# Editing a nanobody against an HPt domain-containing protein

Our target, from an HPt domain-containing protein of Methylobacteriaceae: MNELAAAEPGFTPSAVFDADALTELEGLFGRPRLMDLLGVLDREIVLRLDPPADESAQLARDAHVLVSSSGALAFGDLSSACSALEQACLRGGDIAAQLGTAVHAARHARLAIATLRGV

Our starting nanobody: EVQLVESGGGLVQPGGSLRLSCAASGFTSGLLGMSWVRQAPGKGLEWIGEIMKGLPPDYNPSLKSLVTISRDNSKNTLYLQMNSLRAEDTATYYCTALIRPEGRRGTFMTYWGQGTTVTVSS

The site combined a loop near the target's N-terminus, from Phe11 to Phe17, with a helical face carrying His104, Arg107, His108 and Leu111. The binder's CDR3 ran along the loop and reached onto the helix, where CDR2 and part of the framework joined it. Numbering is sequential along each chain, without an antibody scheme.

Every structure and binding effect here was computed, and none was measured. Each step made one edit to the running best, initially the starting nanobody.

## S35V

We began with S35V in CDR1, which gave a large predicted loss of affinity. The binder's Ser35 had only grazed target His104, and with valine the complex could not be placed reliably. A branched side chain may have been awkward there, but so light a contact hardly explained the loss. Serine stayed.

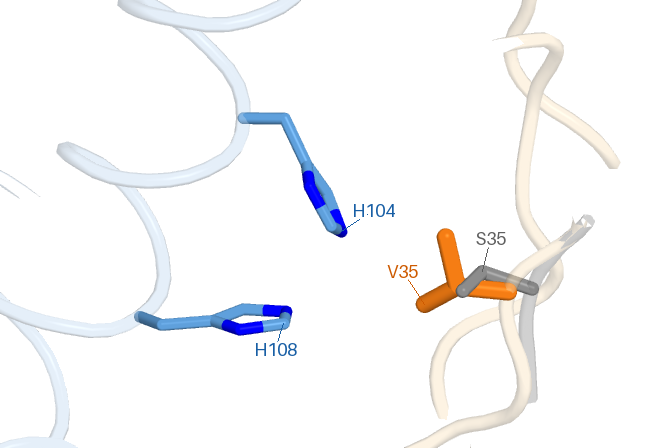
S35V laid onto the earlier pose, with the old side chain gray, the new one orange, and target His104 and His108 blue. The close-ups each come from a single predicted structure, whose polar contacts are dashed; the text counts only contacts that most of the models share.

## T110V

T110V in CDR3 was predicted to weaken binding. The binder's Thr110 had shared a backbone hydrogen bond with target Ser14, whereas the variant had no dependable binding arrangement. Valine has nearly the same shape as threonine, which suggested that the hydroxyl mattered. We kept threonine.

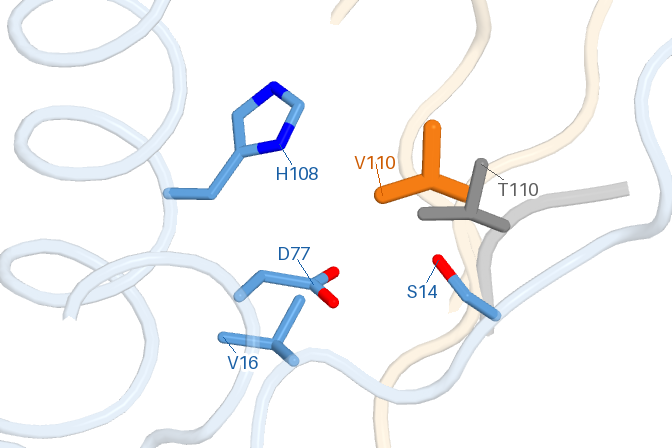
T110V with target Ser14, Val16, Asp77 and His108.

## M109Y

M109Y left predicted affinity about the same. In CDR3, Met109 had rested against target Pro13, Ser14 and Ala15. Tyrosine retained the proline and alanine contacts, so its ring apparently offered a comparable surface. The running best was unchanged.

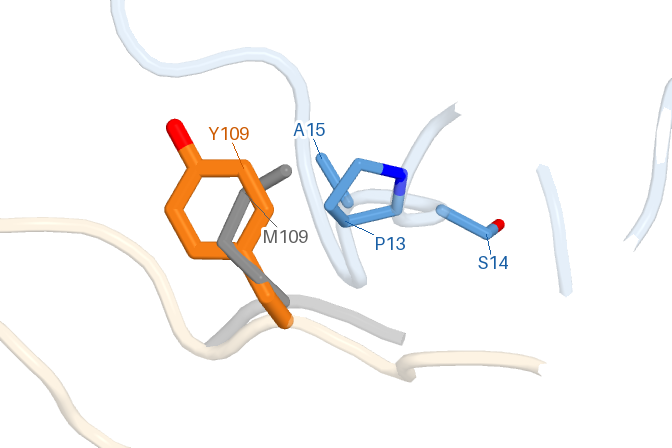
M109Y beside target Pro13, Ser14 and Ala15.

## E50H

In CDR2, E50H was expected to reduce affinity. The binder's Glu50 had formed a salt bridge with target Arg107 and hydrogen bonds with His104 and His108. The variant yielded no trustworthy pose, plausibly because histidine could not supply the negative charge that suited the arginine. The edit was dropped.

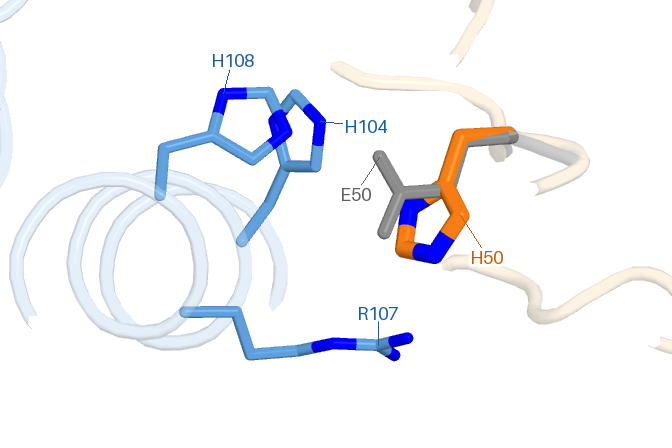
E50H laid onto the earlier pose, with target His104, Arg107 and His108.

## T110Y

T110Y was predicted to weaken binding greatly. Where the binder's Thr110 had paired with the backbone of target Ser14, tyrosine left the whole placement uncertain. Backbone pairing needs a close approach, which a bulky ring may have obstructed. Threonine again remained.

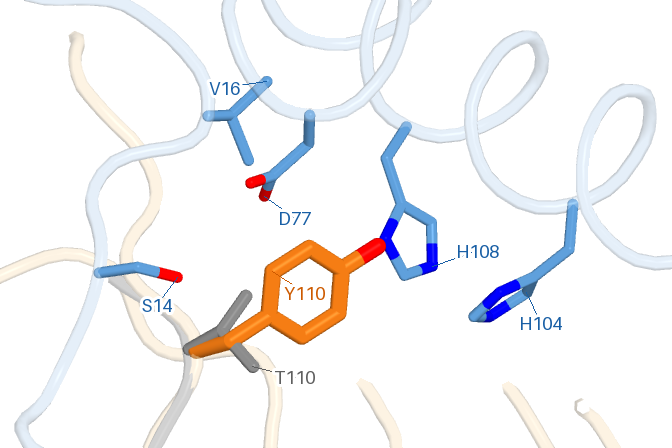
T110Y laid onto the earlier pose, among target Ser14, Val16, Asp77, His104 and His108.

## G106F

G106F was predicted to strengthen binding greatly. In CDR3, Gly106 had merely brushed target Phe17. Phenylalanine settled against that residue and also target Ala19, Leu22, Thr23, Glu26 and Leu116. Covering this largely hydrophobic patch, for which glycine had no side chain, probably drove the gain.

The pose shifted too. Binder Leu45 met target Gly100, binder Met52 met target Leu111, and binder Thr96 formed a hydrogen bond with target His104. Meanwhile, binder Glu46 left target Ala97, and binder Trp47 lost its contact with target Gly100 and its hydrogen bond to His104. This variant became the running best.

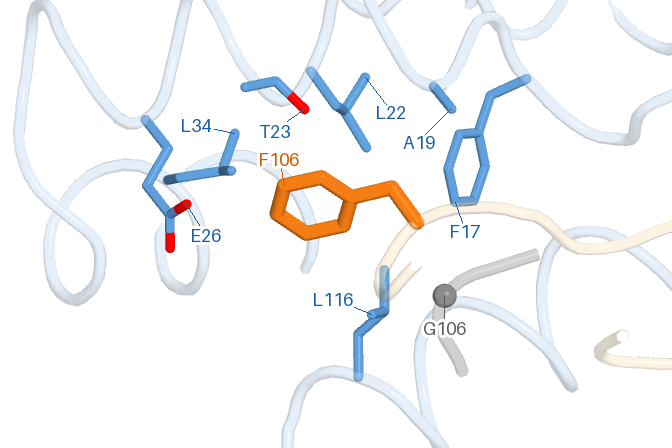
G106F among target Phe17, Ala19, Leu22, Thr23, Glu26, Leu34 and Leu116.

## F108Q

Two positions along CDR3, F108Q brought a large predicted loss. The binder's Phe108 had made a backbone hydrogen bond with target Val16 while lying against Val16, Phe17, Ala112, Thr115 and Leu116. Glutamine gave no convincing complex, and its polar amide was presumably a poor match for this mostly nonpolar surface. Phenylalanine stayed.

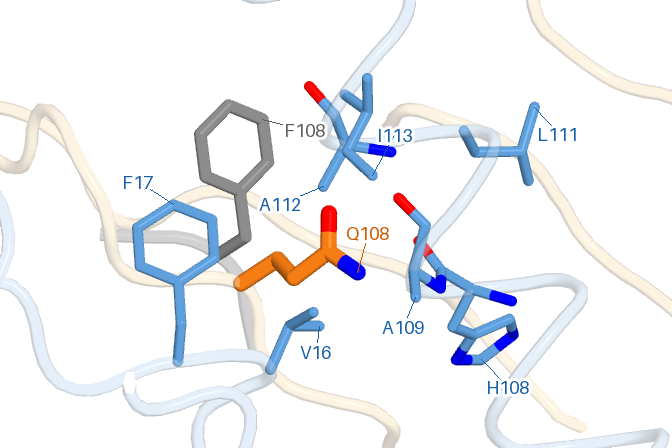
F108Q laid onto the earlier pose, near target residues including Val16, Phe17 and Ala112.

## M109N

The M109N variant was predicted to bind far more weakly. The binder's Met109 had covered target Pro13 through Ala15, but asparagine left the pose unresolved. Since tyrosine had been tolerated earlier, the likely need was a sizeable nonpolar surface, which asparagine lacked. We retained methionine.

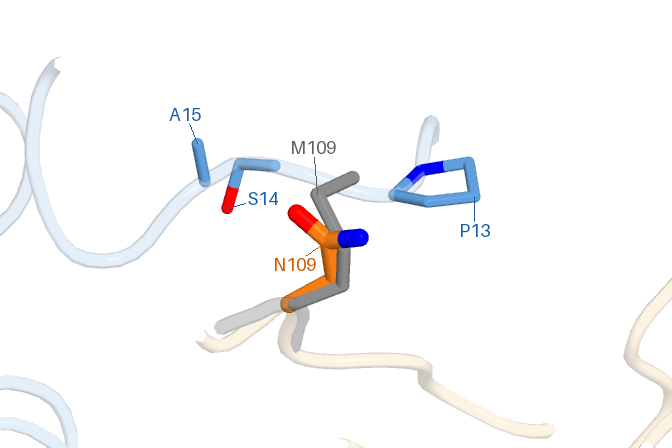
M109N laid onto the earlier pose, beside target Pro13, Ser14 and Ala15.

## Y111L

Y111L was expected to reduce affinity sharply. At the end of CDR3, Tyr111 had leaned on target Pro13, and no reliable arrangement emerged with leucine. Aromatic rings often stack well on proline, but this edit removed both ring and hydroxyl, so either could have mattered. It was set aside.

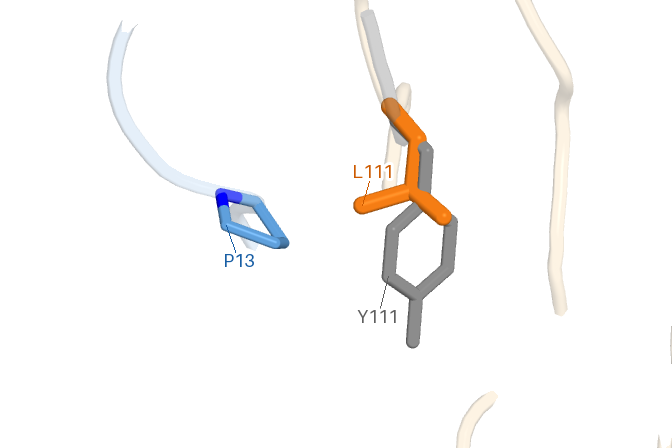
Y111L laid onto the earlier pose, next to target Pro13.

## F106H

F106H produced a large predicted loss. The binder's Phe106 had spanned the hydrophobic patch, whereas histidine only skimmed target Phe17 and Leu116. The pose moved, reversing the contact changes elsewhere that had accompanied G106F. A smaller, more polar ring seemed unable to fill the same role, and we kept phenylalanine.

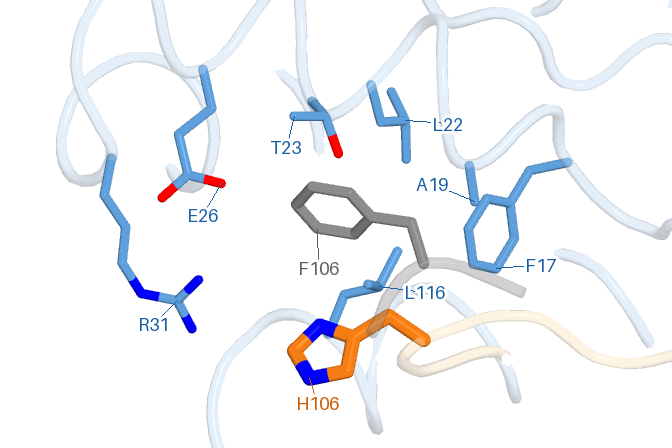
F106H with target residues including Phe17, Leu22, Glu26 and Leu116.

## Y111F

Y111F was predicted to weaken binding severely. It preserved the ring of binder Tyr111, the residue that had met target Pro13, yet the complex became uncertain. Together with the leucine result, this pointed to a role for the hydroxyl, although the contacts did not reveal one. Tyrosine stayed.

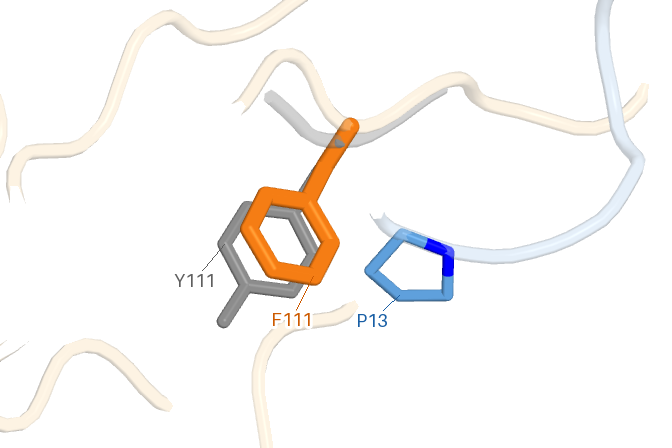
Y111F laid onto the earlier pose, next to target Pro13.

## T96N

At the base of CDR3, T96N was expected to reduce affinity. The binder's Thr96 had pressed against target His104 and hydrogen-bonded to it, while asparagine scarcely reached His104 or His108. Binder Thr110 traded its hydrogen bond with target His108 for bonds to Ser14, binder Arg100 gained contact with target Thr115, and binder Leu45 left target Gly100. The new contacts apparently did not make up for the lost ones, so threonine remained.

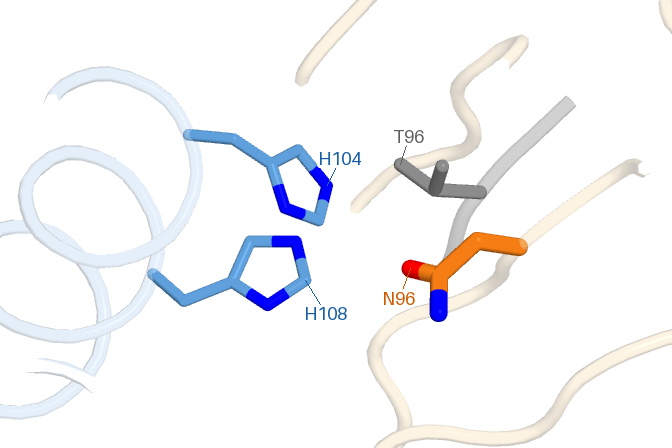
T96N with target His104 and His108.

## E50D

E50D was expected to enhance affinity. In the running best, the binder's Glu50 had a salt bridge to target Arg107, and aspartate preserved it with a side chain one carbon shorter. Binder Trp47 gained packing against target Val103 and His104, and binder Met52 against target Arg107, though binder Leu45 lost target Gly100. Perhaps the shorter acid let its neighbours settle closer while keeping the charge that histidine had removed. We carried E50D forward alongside G106F.

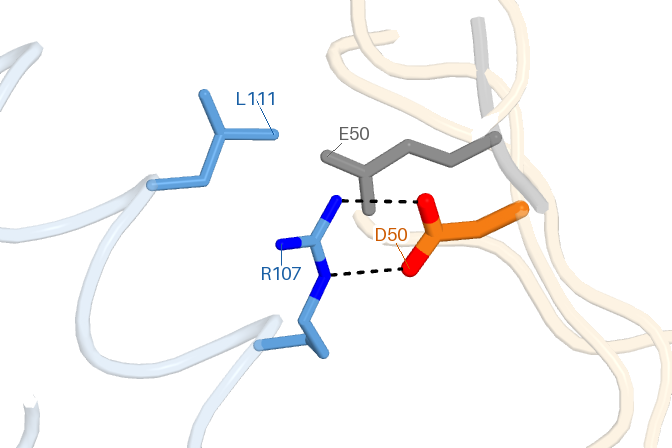
E50D with target Arg107 and Leu111.

## F108V

The F108V variant was predicted to bind much more weakly. The binder's Val108 kept the backbone hydrogen bond to target Val16 and still touched Val16, Phe17 and Ala112, but fell short of Thr115 and Leu116. Read alongside the glutamine result, this suggested that the position needed reach as well as hydrophobicity. Phenylalanine was retained.

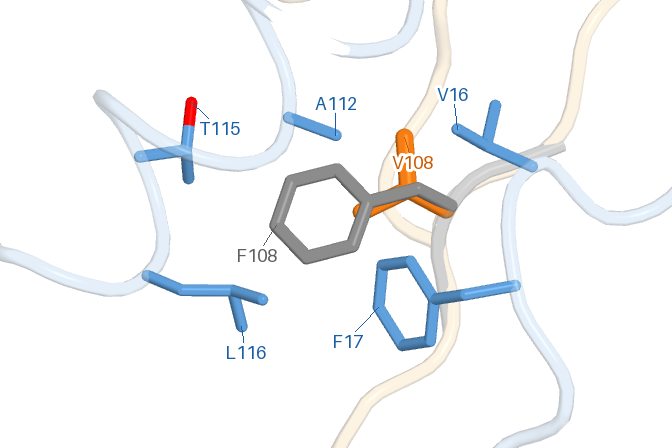
F108V among target Val16, Phe17, Ala112, Thr115 and Leu116.

## E102P

E102P made essentially no difference to predicted binding. Neither glutamate nor proline at this CDR3 position had a lasting contact with the target, which probably explained why losing a charge and constraining the backbone mattered so little. The running best kept glutamate.

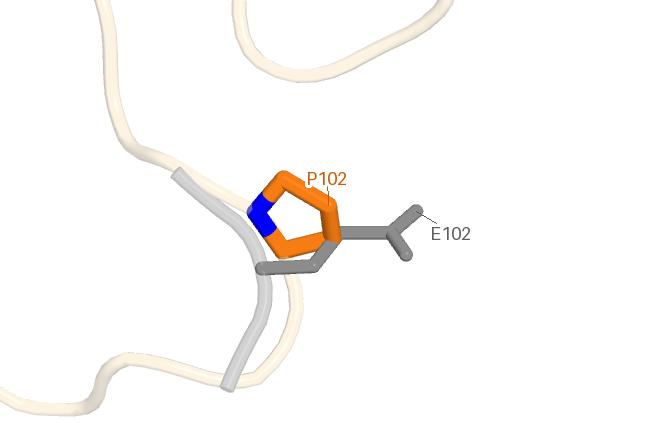
E102P, with no target residue near enough to draw.

## G106F+E50D

The best design overall carried G106F+E50D and was predicted to bind far more tightly than the start, with a confidently modelled interface.

Its sequence: EVQLVESGGGLVQPGGSLRLSCAASGFTSGLLGMSWVRQAPGKGLEWIGDIMKGLPPDYNPSLKSLVTISRDNSKNTLYLQMNSLRAEDTATYYCTALIRPEGRRFTFMTYWGQGTTVTVSS

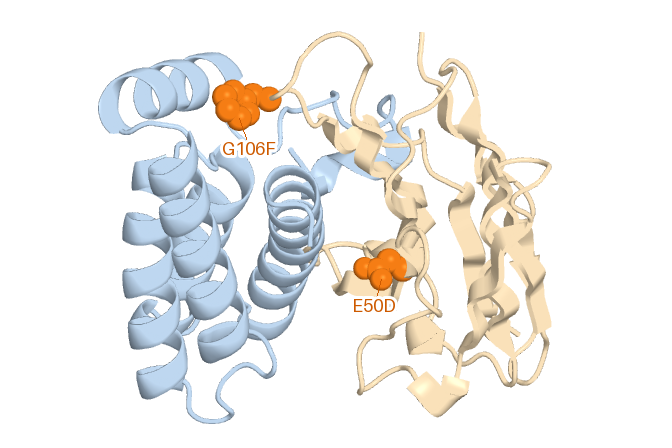
The whole final complex, with the target pale blue, the binder pale orange, and the G106F+E50D side chains as orange spheres.

So what did this target want from a binder? The predictions favored large hydrophobic rings at binder positions 106 and 108, with one phenylalanine covering the patch around target Phe17 and Leu22, and the other bridging from target Val16 to Leu116. Along the target's loop, they favored a substantial side chain at binder position 109, either methionine or tyrosine, followed by Thr110 and Tyr111 with their hydroxyls intact.

On the helical face, they favored an acid at binder position 50, preferably aspartate, joining binder Asp58 at target Arg107. Near target His104, they preferred the binder's small Ser35 and hydrogen-bonding Thr96. They argued against smaller or more polar replacements at the hydrophobic contacts, against removing the charge at position 50, and against adding bulk at positions 35 and 110.